A tryptophan in a helix near the start of the target's chain is the most distinctive residue of this site, its broad indole ring set among leucine and methionine side chains. The target is a MarR-family DNA-binding transcriptional regulator from Alphaproteobacteria, and the binder is a 94-residue helical minibinder. All structures and binding outcomes here are computed predictions, not measurements.

Target sequence: MVPEERLIQWMEALEAYARDWDKVFEGHPHYFTQEYWYLFVGVVTSAWEGRSLTINAACQMMKTGSARTREDRLKKAVQDGYLLKVRSESDRRTTYVMPSEMLESKIRGHLERTYLRTAEAFLPHQKNGQA

Starting binder: GYDALAKVFIAKAKEIVSEEEDPEIAREYVKALIEILEDDDLDDDEKQEELQKAANKIMAEIGSEENKGLRLIAFMAEKFDIFYLAYEDAEKNQ

Folding the sequences together gives this model.
Amino acid sequence: MVPEERLIQWMEALEAYARDWDKVFEGHPHYFTQEYWYLFVGVVTSAWEGRSLTINAACQMMKTGSARTREDRLKKAVQDGYLLKVRSESDRRTTYVMPSEMLESKIRGHLERTYLRTAEAFLPHQKNGQA
Amino acid sequence: GYDALAKVFIAKAKEIVSEEEDPEIAREYVKALIEILEDDDLDDDEKQEELQKAANKIMAEIGSEENKGLRLIAFMAEKFDIFYLAYEDAEKNQ
């Protein structure tokens, strides 16, 4: 059904995806983990959708770790300038997590490059030429 | 289907490990991933759960500057289910 060459291309796309994340954070290997991928991509895409994330909601993007571990990961990302804590003007007890402009740019580039490589591996499925 | 994709993943993982300066430790962790993927008693969800546990173990036990290839394989293993689900969907629609 799916040719072996296509399966190899799929796996090469997966490898390129992982290597791209490593390159985005070159010199900062602390961030080369799936948990930071979930956190950063989740925060950035939520911001693109216009959703405000509380600190707890941002921590819940990560799949593993105790509550303290997840909070420490988020705290480190804030300290390093990737994430911003923003207080709600309407409810001063609420703090939101937003991506910095630098992080948004890195994640956008990562996703765009990965999309293009995946599209090449899995072929375009546009149907407009078949009508 | 699943066996074909798992074989390609295993071949890629072995290639990456062979590029390490000290591949012996990496081979032991990759062996654990292979055993999960080849375990016929596990369904897809169980395999994904076990792959995630194995990937987390690699990240916890292997320092950020040790065995970069092994850490790359762990990152890829967590995404394996997405690639298998896409493959499975194509097979189901045949």
């Amino acid at each position: 059904m799916v040719p072996e060459e296509r399966l190899i291309q799929w796996m090469e796309a997966l490898e390129a995806y992982a290597r791209d994340w490593d390159k985005v954070f070159e010199g900062h290997p602390h961030y080369f983990t799936q948990e930071y991928w979930y956190l950063f991509v989740g925060v950035v895409t939520s911001a693109w959708e216009g959703r405000s994330l509380t600190i707890n909601a941002a921590c819940q993007m990560m799949k593993t770790g105790s509550a303290r571990t997840r909070e420490d990961r988020l705290k480190k990302a804030v300290q390093d300038g990737y994430l911003l804590k923003v207080r709600s003007e309407s409810d001063r007890r609420t703090t939101y997590v937003m991506p910095s402009e630098m992080l948004e740019s890195k994640i956008r580039g990562h996703l765009e490059r990965t999309y293009l490589r995946t599209a090449e591996a899995f072929l375009p499925h546009q149907k407009n030429g078949q009508a | 289907g699943y066996d074909a994709l798992a074989k390609v993943f295993i071949a890629k993982a072995k290639e990456i490990v062979s590029e390490e300066e000290d591949p012996e430790i990496a081979r032991e962790y990759v062996k654990a991933l292979i055993e999960i993927l080849e375990d016929d008693d596990l369904d897809d969800d169980e395999k994904q759960e076990e792959l995630q546990k194995a990937a987390n173990k690699i990240m916890a036990e292997i320092g950020s500057e040790e065995n970069k290839g092994l850490r790359l394989i762990a990152f890829m293993a967590e995404k394996f289910d997405i690639f298998y689900l896409a493959y499975e969907d194509a097979e189901k629609n045949q």

The starting design, our first lead, meets the target mainly through helices 1 and 4. Helix 1 lies against target L7, I8 and M11, and binder K12 forms a salt bridge with target E15. Helix 4 stretches from target F32 and Q34 to that tryptophan, W10. Each mutant is made from the current lead and compared with it.

## Mutant 1: S64->P + E78->M

Binder S64, in a loop, rests against target P29, while E78 on helix 4 touches target Q34. The changes stiffen the loop and remove a negative charge. Against the current lead, the mutant roughly ties on predicted affinity.

P64 keeps target P29 and adds H30, and binder E65 now reaches P29 too. M78 still touches target Q34. These extra contacts at the edge of the site seem to be worth little, and neither change is kept.

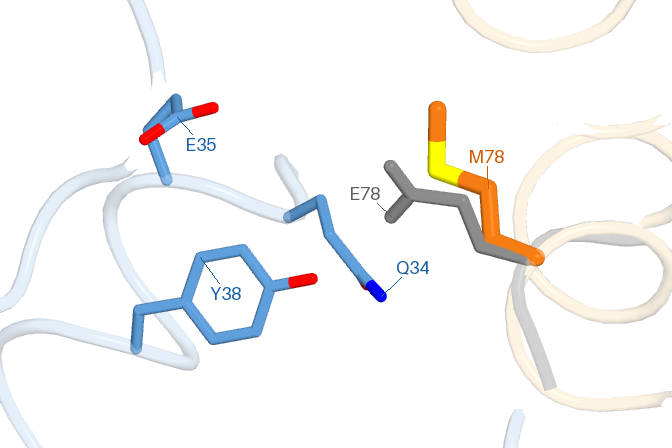
Binder change E78->M beside target Q34, E35 and Y38, with the old side chain gray, the new one orange and target residues blue. Each close-up shows one of several predicted models, with close polar atoms joined by dashes; the discussion ignores those that don't recur across predictions.

## Mutant 2: F9->T

On helix 1, binder F9 lays its ring against target M11. Should it become a small, polar threonine, recognition of the target is predicted to deteriorate sharply.

No reliable bound arrangement emerges, so there are no new contacts to inspect. Aromatic rings pair well with methionine, and threonine probably cannot supply that surface. F9 stays.

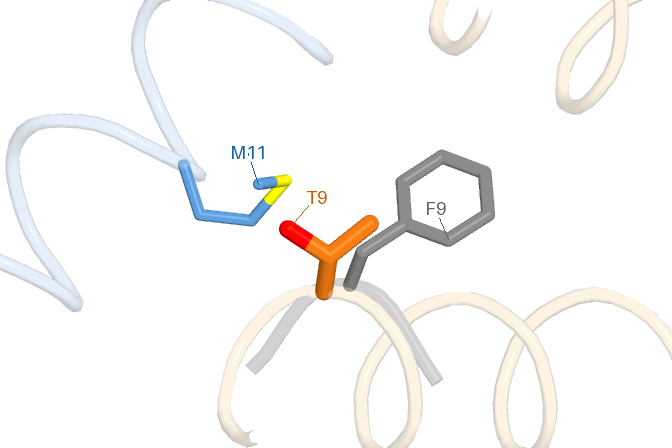
Binder change F9->T beside target M11.

## Mutant 3: M76->L + Y87->H

Both positions are on helix 4: binder M76 touches target L14 and E15, and Y87 meets target V2, L7 and W10. Note that the pair is expected to weaken the complex greatly.

The binder cannot be placed with confidence, and both changes are dropped. Branched leucine may fit less well than flexible methionine, or histidine may be too polar for its neighbours; this mutant cannot separate the two.

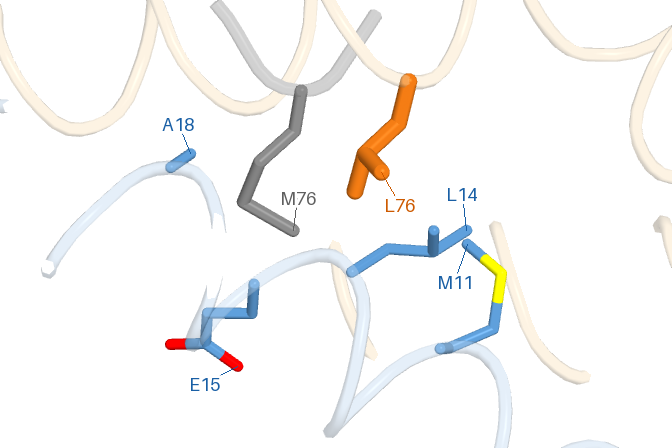
Binder change M76->L among target M11, L14, E15 and A18.

## Mutant 4: F75->H + E91->N

Binder F75, on helix 4, nestles among target Y17, A18, W21, F32, T33, Q34 and W37, and its backbone hydrogen-bonds to Q34. E91, near the helix's end, has no steady partner. The changes leave the design a weaker binder in the prediction, and are discarded.

The bound geometry is uncertain. Putting a smaller, polar ring into the aromatic surroundings of F75 is the likelier cause, though it is not tested alone.

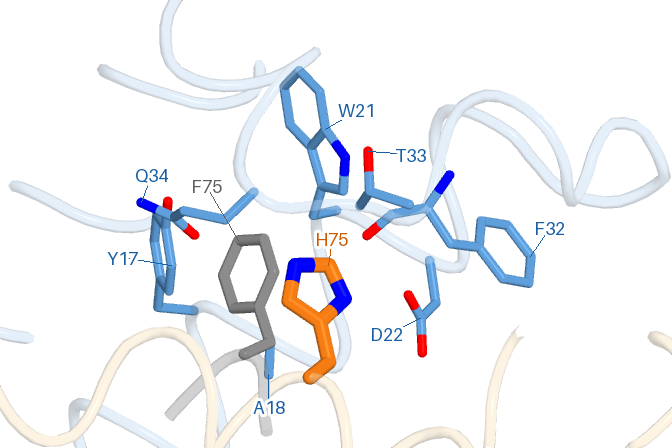
Binder change F75->H among target Y17, A18, W21, F32 and Q34.

## Mutant 5: F9->I

Binder F9, the ring against target M11, now becomes isoleucine, which is hydrophobic and branched. Against the current lead, this mutant loses heavily on predicted affinity.

Again there is no dependable model of the complex. Taken with threonine, this suggests that hydrophobicity is not enough and that the ring's shape or reach matters. The lead keeps F9.

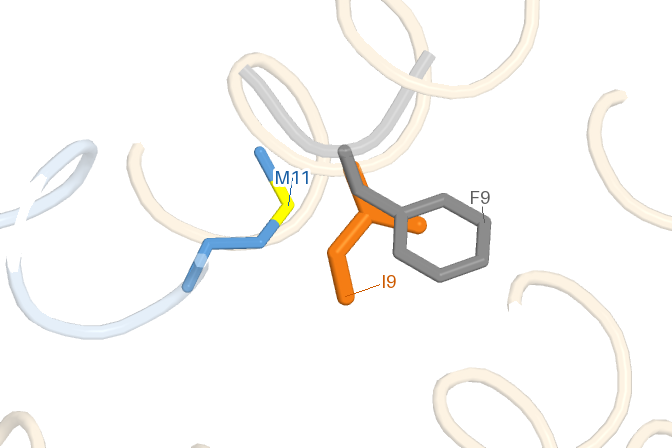
Binder change F9->I beside target M11.

## Mutant 6: F83->W + Y87->F

On helix 4, binder F83 touches target A13 and L14, and Y87 touches target V2, L7 and W10. One ring grows and the other sheds its hydroxyl. With both changes made, recognition of the target is predicted to improve.

W83 retains the old contacts, extends to target W10 and Y17, and makes backbone-mediated hydrogen bonds with W10. F87 keeps the tyrosine's partners, and binder L5 also reaches W10. Fuller coverage of this hydrophobic patch probably explains the gain, though the credit belongs to the pair. This becomes the current lead.

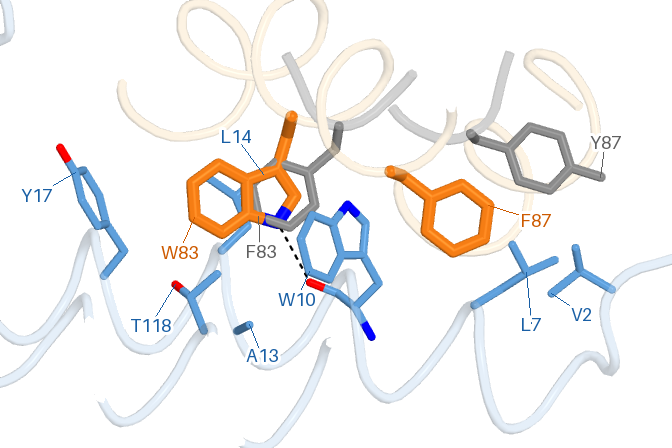
Binder changes F83->W + Y87->F among target V2, L7, W10, A13, L14 and Y17.

## Mutant 7: R71->Y + E91->K

These positions lie at opposite ends of helix 4. In the current lead, binder R71 leans on target F32, while E91 touches target V2 and forms a salt bridge with R6. The changes are expected to leave the complex about as strong as before.

Y71 keeps target F32, adds T33 and hydrogen-bonds to the Q34 backbone. K91 keeps V2 but loses the salt bridge, and contacts elsewhere come and go. Gains and losses may cancel, and the lead stands.

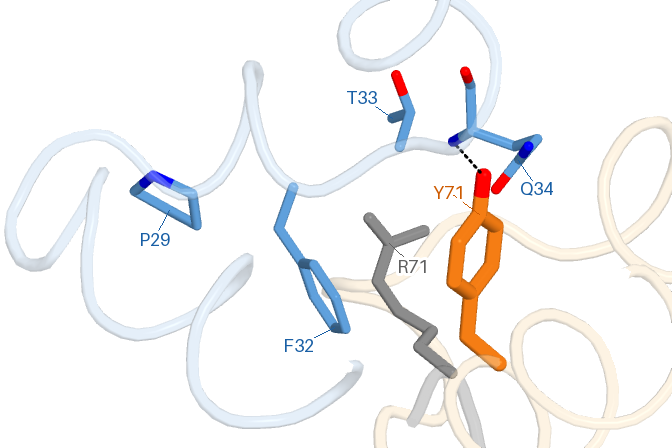
Binder change R71->Y near target P29, F32, T33 and Q34.

## Mutant 8: E78->Q

Binder E78, against target Q34, loses its charge while keeping nearly the same shape. The change leaves the design about an equally good binder, as modelled.

Q78 still touches target Q34 and hydrogen-bonds to its backbone. Binder R71 gains a salt bridge with target D22, while binder F75 and A90 lose target Y17 and F122, respectively. The charge seems dispensable in this lead, but the change is not adopted.

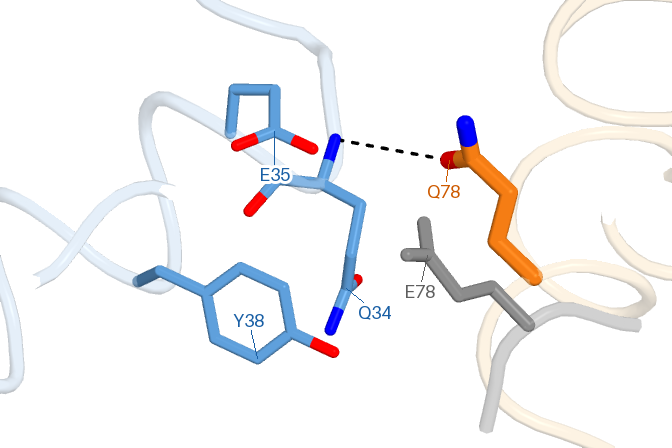
Binder change E78->Q beside target Q34, E35 and Y38.

## Mutant 9: W83->M

Binder W83 spans target W10, A13, L14 and Y17; methionine replaces its rigid rings with a flexible chain. Against the current lead, the mutant loses by a wide margin on computed affinity.

No trustworthy placement is found. Because this change comes alone, it points directly to W83, probably for its broad aromatic face. The tryptophan stays.

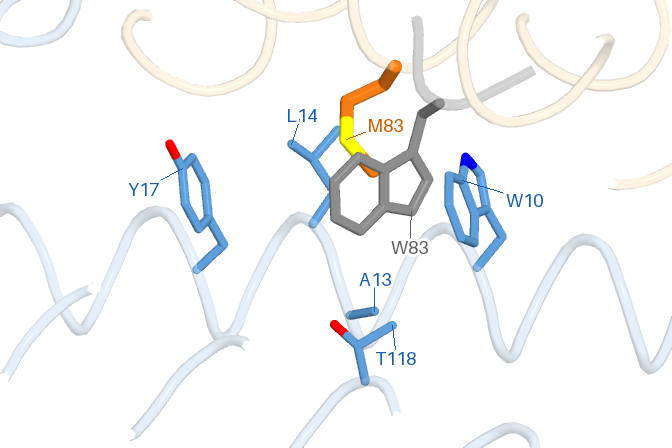
Binder change W83->M among target W10, A13, L14, Y17 and T118.

## Mutant 10: E78->V + W83->V

Valine replaces both binder E78, beside target Q34, and W83, over the stretch from target W10 to Y17. Should both changes be made, predicted recognition deteriorates severely.

The complex is too uncertain to read, and the lead is unchanged. Position 78 has tolerated other residues, so the lost ring is the main suspect, although valine also tends to destabilize helices.

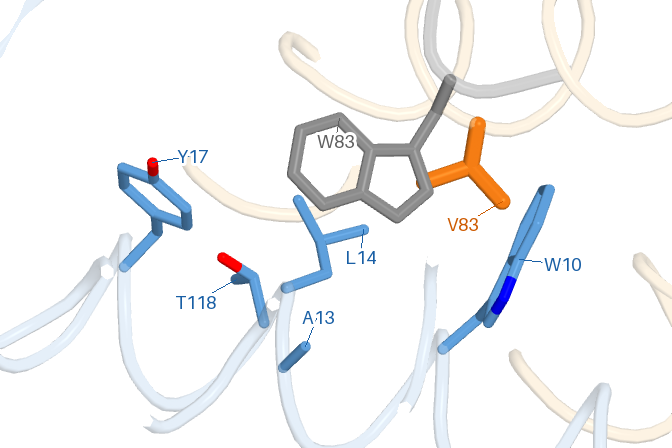
Binder change W83->V among target W10, A13, L14, Y17 and T118.

## Mutant 11: A32->I + K79->A

Binder A32, on helix 2, makes no lasting target contact. K79, on helix 4, lies along target Y17, Q34 and W37. Note that this pair is expected to strengthen the complex.

I32 has no steady target partner either, and A79 only grazes target L14, Y17 and Q34. Binder I82 gains target Y38, while W83 loses its hydrogen bond to the W10 backbone. The contacts do not readily explain the gain. Removing a long, charged side chain may let helix 4 settle better, or isoleucine may firm up the binder's fold. Both changes enter the current lead.

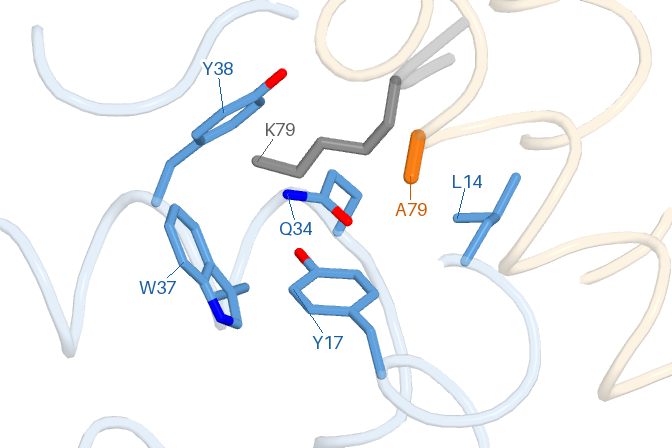
Binder change K79->A among target L14, Y17, Q34, W37 and Y38.

## Mutant 12: A90->L

Near the end of helix 4, binder A90 offers only a methyl group to target F122. Enlarging it to leucine leaves the design a stronger binder in the prediction.

L90 meets target W10 instead, and binder I16 picks up target E15. Leucine probably helps by burying more of the indole that binder L5, W83 and F87 already surround. This becomes the current lead.

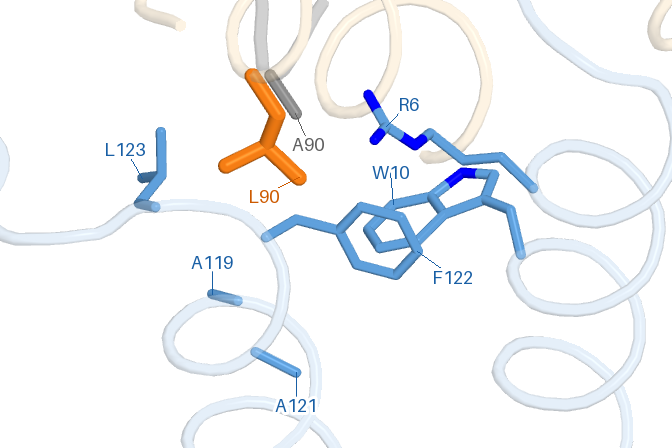
Binder change A90->L near target R6, W10, F122 and L123.

## Mutant 13: L72->A + E78->Q

Binder L72, on helix 4, covers target A18 and R19. E78 now hydrogen-bonds to target T33 and the Q34 backbone, close to the like-charged E35. Against the current lead, the mutant loses badly on predicted affinity and is set aside.

A72 hardly reaches the leucine's partners. Q78 keeps the Q34 bond but loses T33, and contacts shift around target L7, W10 and M11. Since E78->Q alone is neutral in an earlier lead, the missing leucine bulk is the likelier cause, though the T33 bond could matter too.

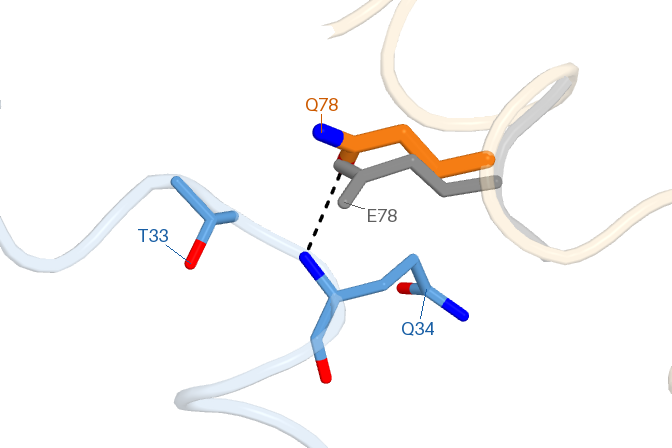
Binder change E78->Q beside target T33 and Q34.

## Mutant 14: F9->M + A79->G

Binder F9 now touches target M11 and L14, while A79 brushes target L14, Y17 and Q34. Should both changes be made, recognition is expected to deteriorate greatly.

M9 holds only M11, and G79 has no steady contact. Elsewhere, binder I16, Q52 and S64 lose target E15, T64 and P29, respectively. Losing the ring fits the earlier results at position 9, but glycine may also loosen helix 4. Neither is kept.

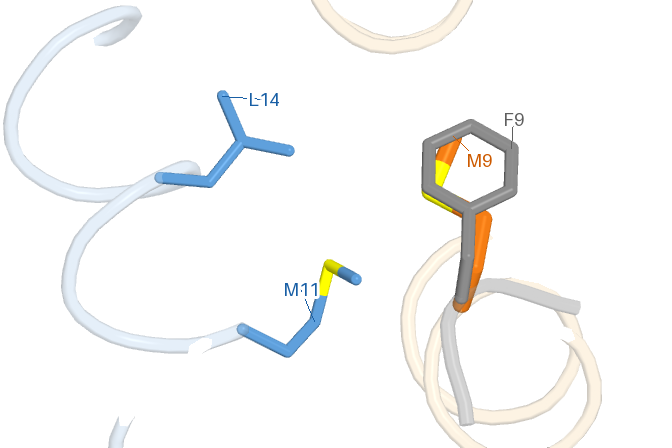
Binder change F9->M beside target M11 and L14.

## Mutant 15: V8->F + F87->H

Binder V8, on helix 1, fits against target L7, I8 and M11; F87 meets target V2, R6, L7 and W10. The pair is expected to weaken the complex substantially.

No convincing bound structure results, and the lead stands. Phenylalanine may crowd the valine's space. Histidine at 87 again accompanies a large loss, hinting that polarity is unwelcome there, but neither case isolates it.

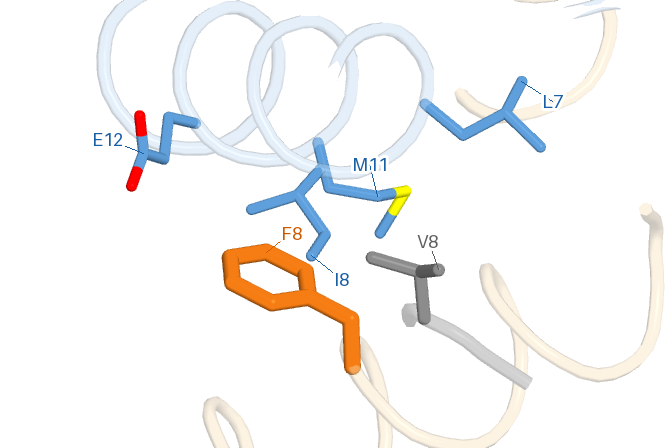
Binder change V8->F among target L7, I8, M11 and E12.

## Mutant 16: S64->V + A79->N

Binder S64 touches target P29 from its loop, and A79 sits lightly against target L14, Y17 and Q34. The changes leave the design a much weaker binder, as computed, and are not kept.

V64 retains P29, and N79 hydrogen-bonds to target Y17 and Q34, while binder F75 loses its close fit against Q34. New hydrogen bonds need not help: burying an amide costs its bonds to water and may displace neighbours. Valine could also strain the loop.

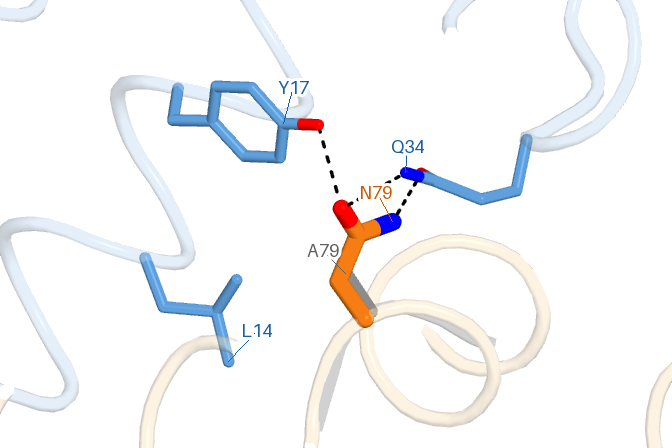
Binder change A79->N among target L14, Y17 and Q34.

## The resulting design

The best design is mutant 12, which carries A32->I + K79->A + F83->W + Y87->F + A90->L. It is predicted to bind far better than the start, with a confidently modelled interface.

Final binder: GYDALAKVFIAKAKEIVSEEEDPEIAREYVKILIEILEDDDLDDDEKQEELQKAANKIMAEIGSEENKGLRLIAFMAEAFDIWYLAFEDLEKNQ

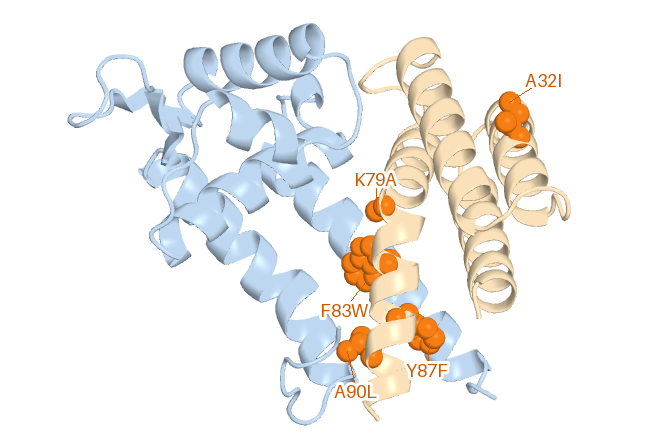
The whole final complex, with the target pale blue, the binder pale orange and the side chains that differ from the start as orange spheres.

The predictions favor a hydrophobic enclosure for target W10, built from tryptophan at binder position 83, phenylalanine at 87 and leucine at 90. They also favor phenylalanine at 9 against target M11, in a patch shared with binder L5, V8 and F80. Single changes support the choices at 9, 83 and 90. Paired changes suggest, less firmly, keeping binder F75 in its aromatic pocket, L72 over target A18 and R19, M76 against target L14, and a small alanine at 79.

Binder positions 64, 71, 78 and 91 accept some substitutions without predicted benefit. The changes to avoid are removing the rings at 9 or 83 and, more tentatively, placing histidine at 75 or 87, shrinking 72, enlarging 8, or using glycine or asparagine at 79. Overall, the predictions favor well-fitted nonpolar surface more consistently than added hydrogen bonds.